A tryptophan on a helix of bacterial oligoendopeptidase F marked the site addressed by this nanobody, amid a helical surface of mixed nonpolar, polar and charged side chains. All structures and binding effects here were computed, not measured, and may be mistaken.

Target sequence: MENDIKKLDSFKGHLHTSSHTLLNCLLLEEELLMTLTKLYSYASLKESTDRTNPSIQANSSKISALWTKVHTALSFIHNEILIFGEGTIEKYLTEETKLEPFRKSLLEILQKRQHTLHPLQ

Starting nanobody: ELQLVESGGGLVQAGGSLTVSCAASGRTDSVFFYGWSRQAPGKERELVAVISIYGGIWYADTVKGRFTISRDNAKNTLYLQMNSLKPEDTAMYYCAAVPPGPRMLFYWGQGTQVTVSG

Structure prediction before any mutation:
């Protein structure tokens, strides 16, 4: 886990470099989050929790801290994608077919950027 | 909020097949992982399969090669196709969703019963 978090440093600021760089970063993100989900699920399910049970919040503070640490370390990915030029994601999807599983998620990030407007409520 | 409703459970003979479904509604755009868990009578719940929004998949060893998790994004529906069913697969099957972000939250459905006889 810690070595994978350190690998993120090599990607920071570089996601615009190529479609291969973006792909490798997204694969690392998925691996990290999958591992976290399995760790949390095993701890949570062993304690017979439900979605309103206080034991979900009383899960090991170490797992909760790790969850926060990993999500914080991954935040650069969303931020860098938000500043991609228009059409860049489509270009990358054409160049690198292995990005196709990520298409919807990538386009949703860009759509939310366009819809982060002023809520009047 | 995010709501999960399972369906498709039932009685099936050993060696048979069954597909259970989970309809997701509400804040489905804020989910990072979907999954299936199950709880057999007198046992703790166990995680069976997980799928990410990117399509990465994990299976528990007890079901690998027999179960297939999939998701239809257009219908916001999660599936678990179960083949070569065994009596030990008898359980209440629960759909789960995990949103992104720094807080660990799981959403659960009410479950659908799968009973394997023989």
């Amino acid at each position: 886990m810690e070595n994978d978090i350190k690998k993120l440093d090599s990607f920071k600021g570089h996601l615009h470099t190529s479609s291969h760089t973006l792909l490798n970063c997204l694969l690392l993100e998925e691996e990290l989050l999958m591992t976290l989900t399995k760790l949390y699920s095993y701890a949570s399910l062993k304690e017979s929790t439900d979605r309103t049970n206080p034991s979900i919040q009383a899960n090991s503070s170490k797992i909760s801290a790790l969850w926060t640490k990993v999500h914080t370390a991954l935040s650069f990915i969303h931020n860098e994608i938000l500043i991609f030029g228009e059409g860049t994601i489509e270009k990358y999807l054409t160049e690198e077919t292995k990005l196709e599983p990520f298409r919807k998620s990538l386009l949703e990030i860009l759509q939310k950027r366009q819809h982060t407007l002023h809520p009047l409520q | 909020e995010l709501q999960l409703v399972e369906s498709g459970g039932g009685l099936v003979q050993a060696g048979g097949s069954l597909t259970v479904s989970c309809a997701a509604s509400g804040r489905t755009d804020s989910v990072f992982f979907y999954g299936w868990s199950r709880q057999a009578p007198g046992k703790e719940r166990e995680l069976v399969a997980v799928i990410s929004i990117y399509g990465g998949i994990w299976y528990a060893d007890t079901v690998k090669g027999r179960f297939t998790i999939s998701r239809d994004n257009a219908k916001n529906t999660l599936y678990l196709q179960m083949n070569s069913l065994k009596p030990e697969d008898t359980a209440m099957y629960y759909c789960a969703a995990v949103p992104p972000g720094p807080r660990m939250l799981f959403y659960w459905g009410q479950g659908t019963q799968v009973t394997v006889s023989g």

Numbering ran sequentially along each chain, not by an antibody scheme. At the start, the binder's CDR3 lay against that tryptophan, target Trp67, while CDR1 covered target Leu33 and Met34, and CDR2 reached target Glu30 and Phe102. Each variant was built on the current lead and compared with it.

The model suggested that Y54I, in CDR2, left affinity for the target far lower than before. Binder Tyr54 had hydrogen-bonded to target Glu29 and rested against Glu29, Glu30, Phe102 and Ser105. With isoleucine the nanobody could not be placed reliably, perhaps because a branched aliphatic group could not stand in for a flat ring.

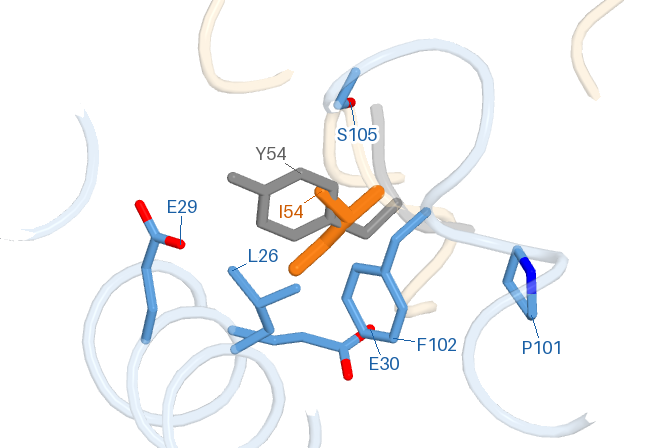
Y54I, with the old side chain gray, the new one orange and target residues, including Glu29, Glu30 and Phe102, blue. The close-ups each come from a single predicted structure, whose polar contacts are dashed; the discussion ignores those that don't recur across predictions.

When Y54H was applied, binding was predicted to strengthen, and this variant became the current lead. Histidine lay against target Pro101, Phe102 and Ser105 and hydrogen-bonded to Ser105. The smaller polar ring apparently fitted well enough to outweigh losing the tyrosine's glutamate contacts and the backbone bond from binder Gly56 to target Glu30.

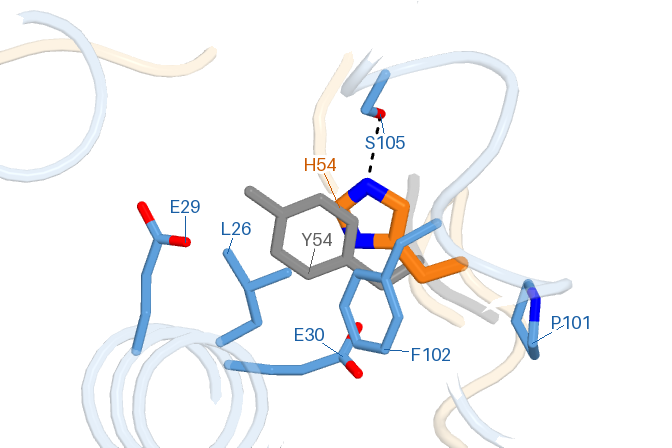
Y54H beside target Glu30, Pro101, Phe102 and Ser105.

H54R was strongly unfavorable for predicted binding. The histidine's contacts gave way to a complex with no dependable arrangement. Despite the nearby target glutamates, a long, flexible cation fared badly, again suggesting a preference for an aromatic ring.

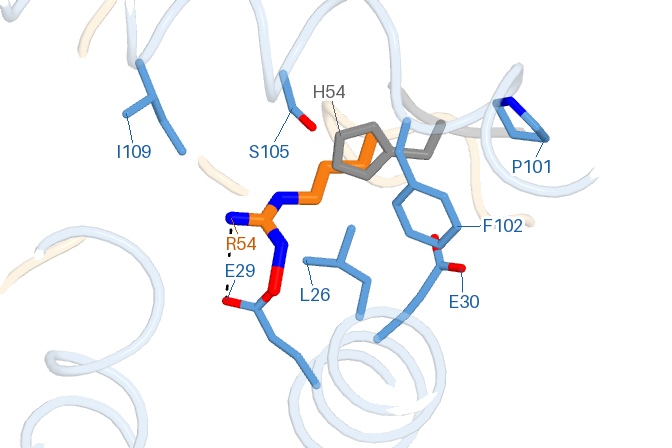
H54R among target Glu29, Glu30, Phe102 and Ser105.

Modelled engagement of the target by the I53L variant waned. Both isoleucine and leucine at this CDR2 position only grazed target Ser105, so the contacts did not explain the loss.

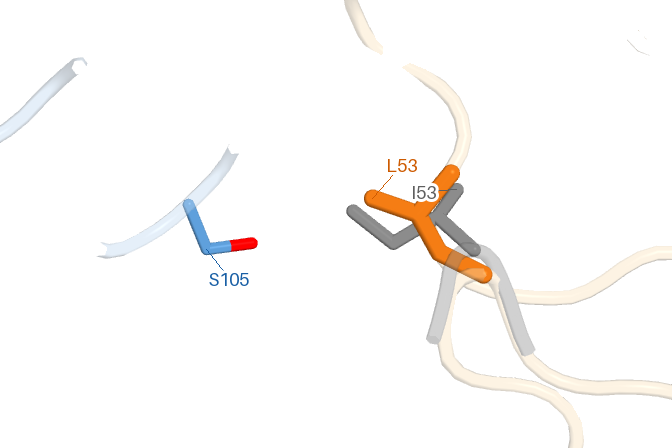
I53L next to target Ser105.

The model suggested that I57V in CDR2 and V98D in CDR3 together left affinity about where it was. Binder residue 57 stayed at the fringe of target Met34. Asp98 touched and hydrogen-bonded to target Thr37, which valine had only brushed, but the cost of taking a carboxylate out of water may have offset that bond. Neither substitution was kept.

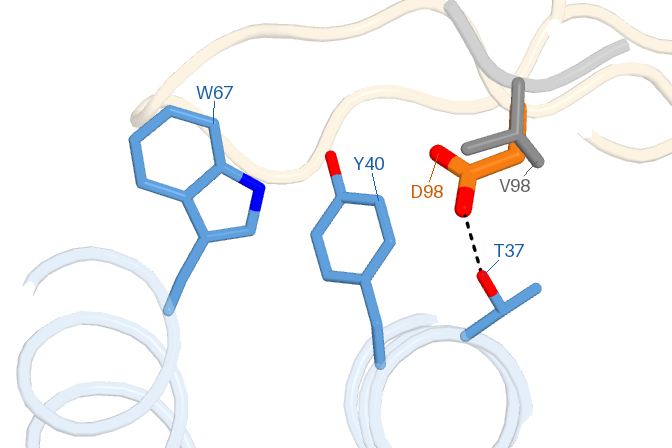
V98D with target Thr37, Tyr40 and Trp67.

When R103Q was applied, binding was expected to persist largely unchanged. Arginine and glutamine at this CDR3 position each scarcely reached target Trp67, so the charge probably contributed little. The current lead retained arginine.

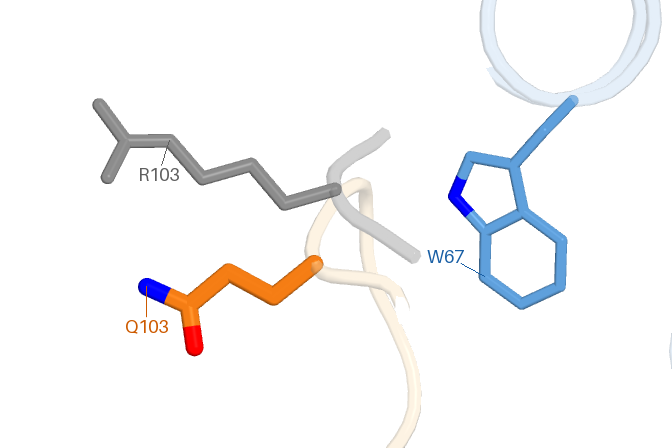
R103Q near target Trp67.

I53T was unfavorable for computed binding. The smaller, polar threonine lost the isoleucine's faint contact with target Ser105. Since leucine had kept that contact and also fared worse, an effect on the shape of CDR2 seemed more plausible than a direct one.

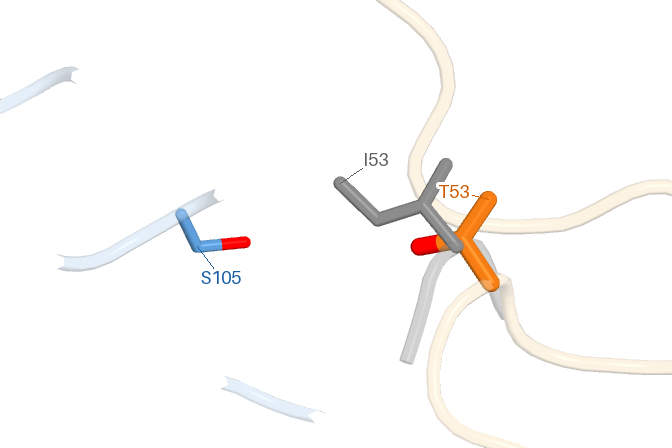
I53T alongside target Ser105.

Predicted engagement by the M104L variant held roughly steady, and it was not adopted. In CDR3, methionine had stretched across target Tyr40, Ile63, Ser64 and Trp67. Leucine kept only the two aromatic partners, and binder Trp58 lost contact with target Met34. Nonpolar contact with those two rings appeared to be enough.

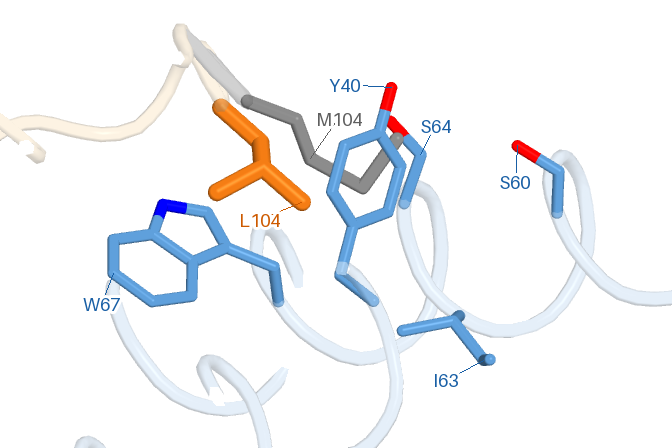
M104L among target Tyr40, Ile63, Ser64 and Trp67.

According to the model, G101L left affinity much as it was. This CDR3 glycine's backbone hydrogen bonds to target Trp67 and His71 were exchanged for leucine packing against the same residues. Binder Pro102 gained a backbone bond to Trp67, and binder Met104 traded target Ser64 for Thr37. Gains and losses seemingly cancelled, and glycine stayed.

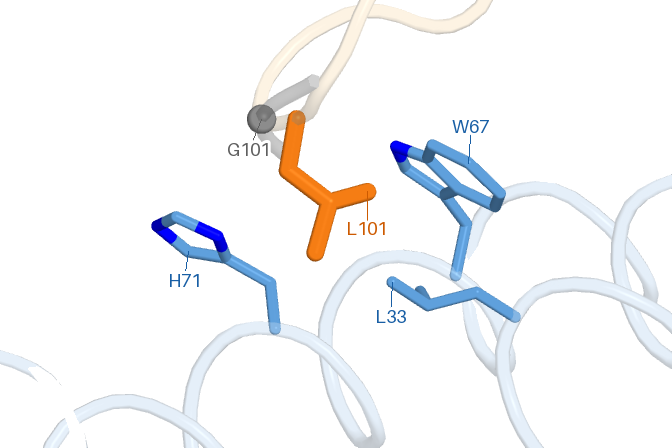
G101L with target Leu33, Trp67 and His71.

When P102Q and F106L were applied together in CDR3, binding was predicted to weaken. Gln102 made a backbone bond to target Trp67, which proline had only skimmed. Binder Phe106 had covered target Thr37, Tyr40, Ser41 and Trp67, whereas leucine reached just Tyr40. Binder Ser52 and His54 also lost packing against target Glu30 and Pro101, respectively. The missing ring was a plausible cause, but neither substitution was tested alone.

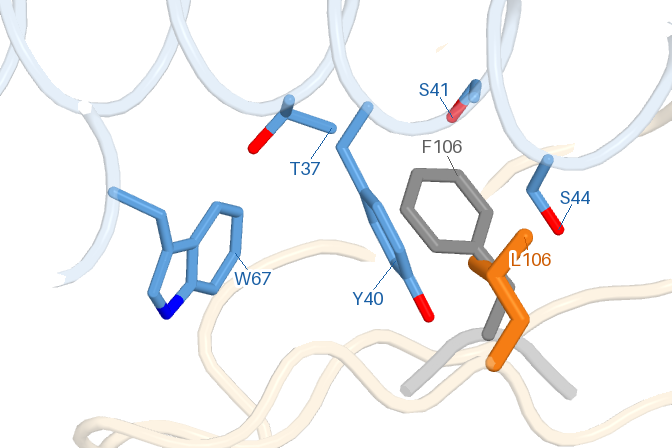
F106L facing target Thr37, Tyr40, Ser41 and Trp67.

F32Y was favorable for predicted binding and joined His54 in the current lead. The CDR1 phenylalanine had touched only target Leu33. Tyrosine preserved that contact while also lying against target Glu30 and hydrogen-bonding to it, and binder Pro102 gained a backbone bond to target Trp67. A ring tipped with a hydroxyl likely suited this boundary between nonpolar and acidic surface.

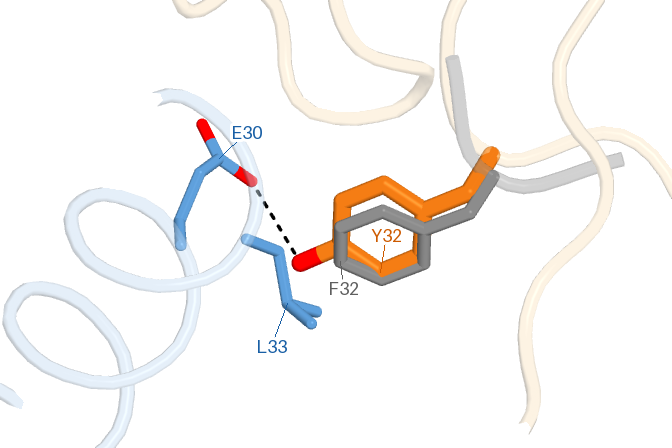
F32Y beside target Glu30 and Leu33.

Modelled engagement by the variant carrying P99V and M104F intensified, and both CDR3 substitutions were carried forward. Binder residue 99 made no lasting target contact in either form. Phe104 kept target Tyr40 and Trp67 while exchanging Ile63 and Ser64 for Leu36 and Thr37. Binder Phe33 gained contact with target Glu30, as did binder Pro100 with Trp67, although binder Gly101 lost its bond to target His71. This comparison could not separate the two substitutions.

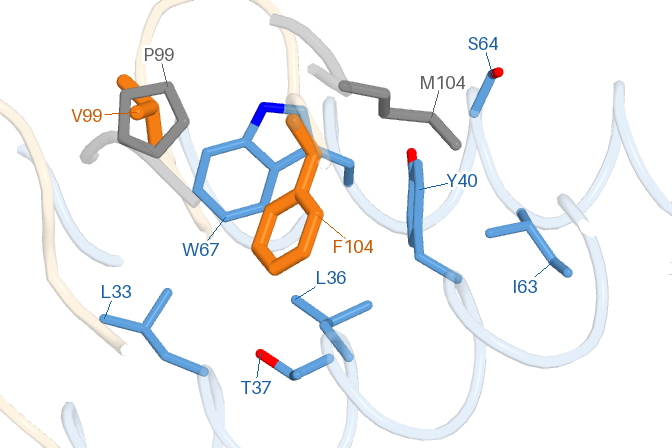
M104F and P99V with target Leu36, Thr37, Tyr40 and Trp67.

The model suggested that F33W, in CDR1, left affinity far lower than before. Tryptophan still met target Leu33 and Met34 but lost Glu30. Binder Tyr32 also lost both its bond and its packing with Glu30, and binder Phe106 came away from target Thr37. The larger ring probably crowded the interface and displaced its neighbors.

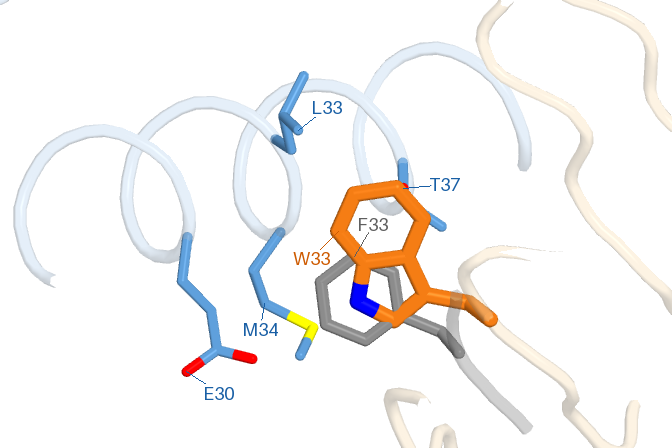
F33W against target Glu30, Leu33, Met34 and Thr37.

When I53K and P100V were applied, binding was expected to stay about level, and the pair was set aside. Lysine, like isoleucine, only brushed target Ser105. In CDR3, Val100 kept target Trp67 but lost Leu33, and binder Phe33 lost target Glu30. The contacts did not show why lysine was tolerated in this pairing when leucine and threonine alone were not.

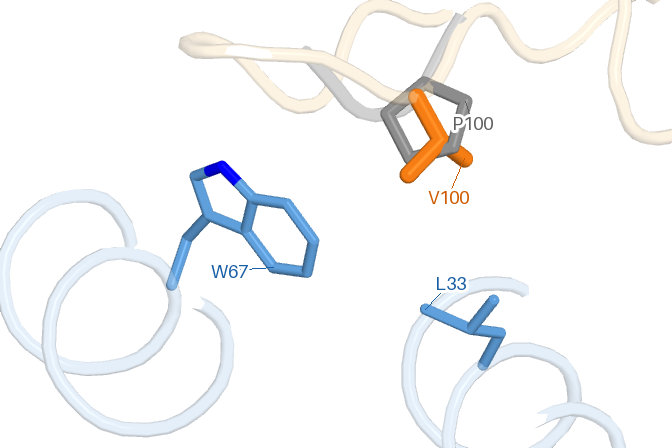
P100V near target Leu33 and Trp67.

P102I was neutral for predicted binding and was not kept. Both residues hydrogen-bonded to target Trp67 through the backbone, which may explain why the side chain mattered little.

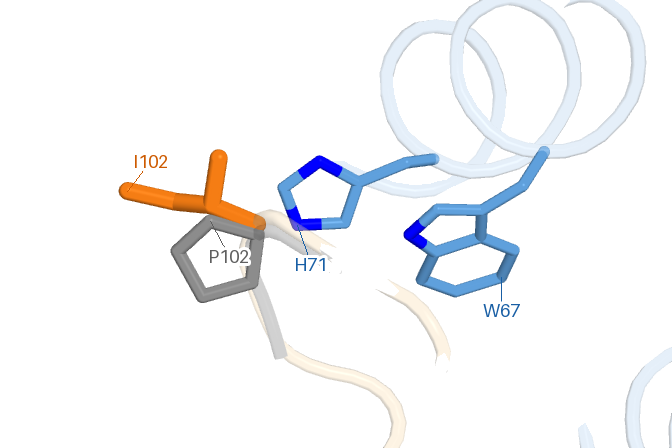
P102I next to target Trp67 and His71.

Computed engagement by the F104M variant persisted essentially unchanged, so the current lead kept phenylalanine. Methionine held target Leu36, Tyr40 and Trp67 but not Thr37, which binder Phe33 picked up, and binder Gly101 regained its bond to target His71. This reversal hinted that the earlier paired gain owed more to Val99, possibly through loop shape, than to Phe104.

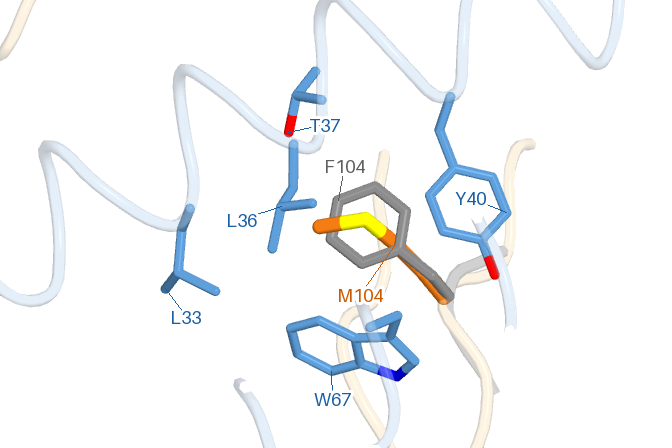
F104M among target Leu36, Thr37, Tyr40 and Trp67.

In the model, F33W combined with W58Q left affinity far lower, and no credible bound structure emerged. In the current lead, binder Phe33 had rested on target Glu30, Leu33 and Met34, and Trp58 of CDR2 on target Met34 and Lys38. Because F33W alone had already been very damaging, the effect of glutamine remained unknown.

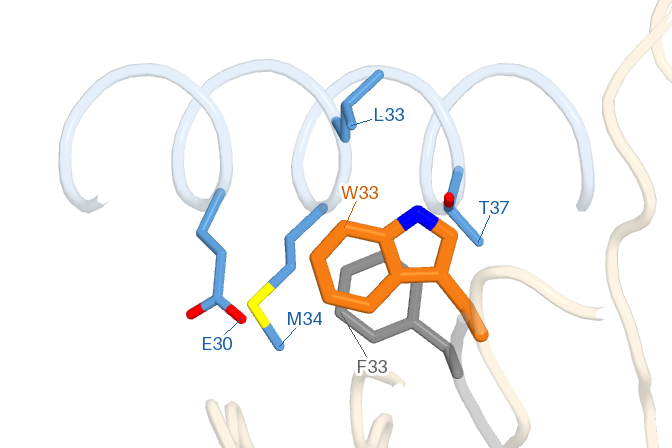
F33W with target Glu30, Leu33, Met34 and Thr37.

When R103S was applied, predicted binding remained about the same, and arginine stayed. Serine, like arginine and glutamine before it, made only glancing contact with target Trp67, consistent with a peripheral position.

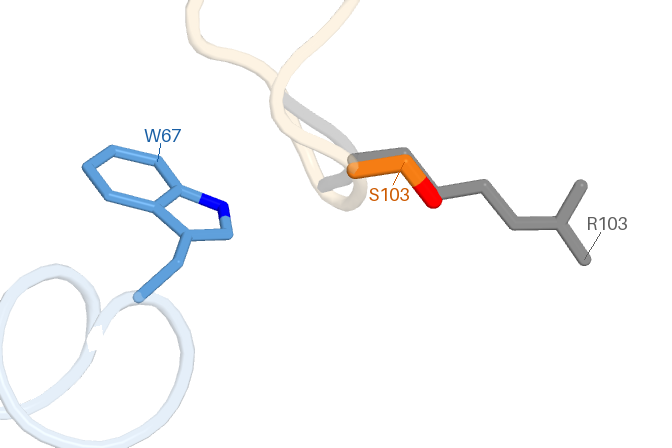
R103S beside target Trp67.

The best design overall carried F32Y, Y54H, P99V and M104F. It was predicted to bind far better than the starting nanobody, and its interface was modelled with confidence.

Final nanobody: ELQLVESGGGLVQAGGSLTVSCAASGRTDSVYFYGWSRQAPGKERELVAVISIHGGIWYADTVKGRFTISRDNAKNTLYLQMNSLKPEDTAMYYCAAVVPGPRFLFYWGQGTQVTVSG

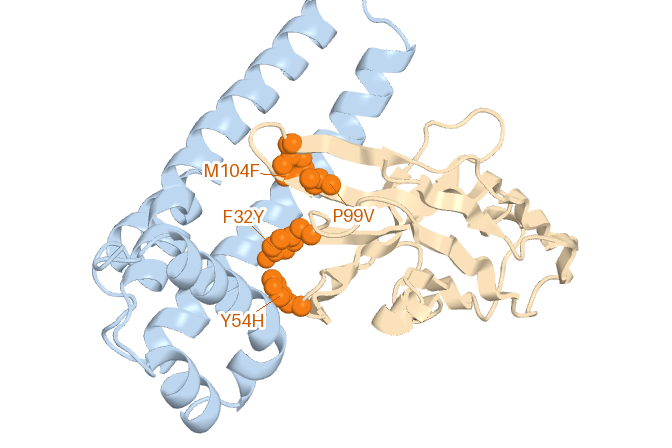
The whole final complex, with the target pale blue, the binder pale orange and side chains that differ from the start as orange spheres.

The predictions favored a binder that laid aromatic side chains along the target's helices and offered hydrogen bonds around target Glu30. In the best design those bonds came from binder Tyr32, Ser52 and His54, with the histidine also bonding to target Ser105. Binder position 33 favored phenylalanine over tryptophan against target Leu33 and Met34. Position 104 accepted methionine, leucine or phenylalanine, all nonpolar, against target Tyr40 and Trp67, while the neighboring CDR3 backbone bonded to Trp67. Binder Phe106, Trp58 and a salt bridge from framework Glu44 to target Lys46 also formed part of the interface, though none was probed alone.

Binder positions 101 to 103 had room for variation, and Val99 appeared worth keeping despite its lack of steady contact. The predictions disfavored isoleucine or arginine at 54, extra bulk at 33, leucine or threonine at 53, and the pairing of P102Q with F106L.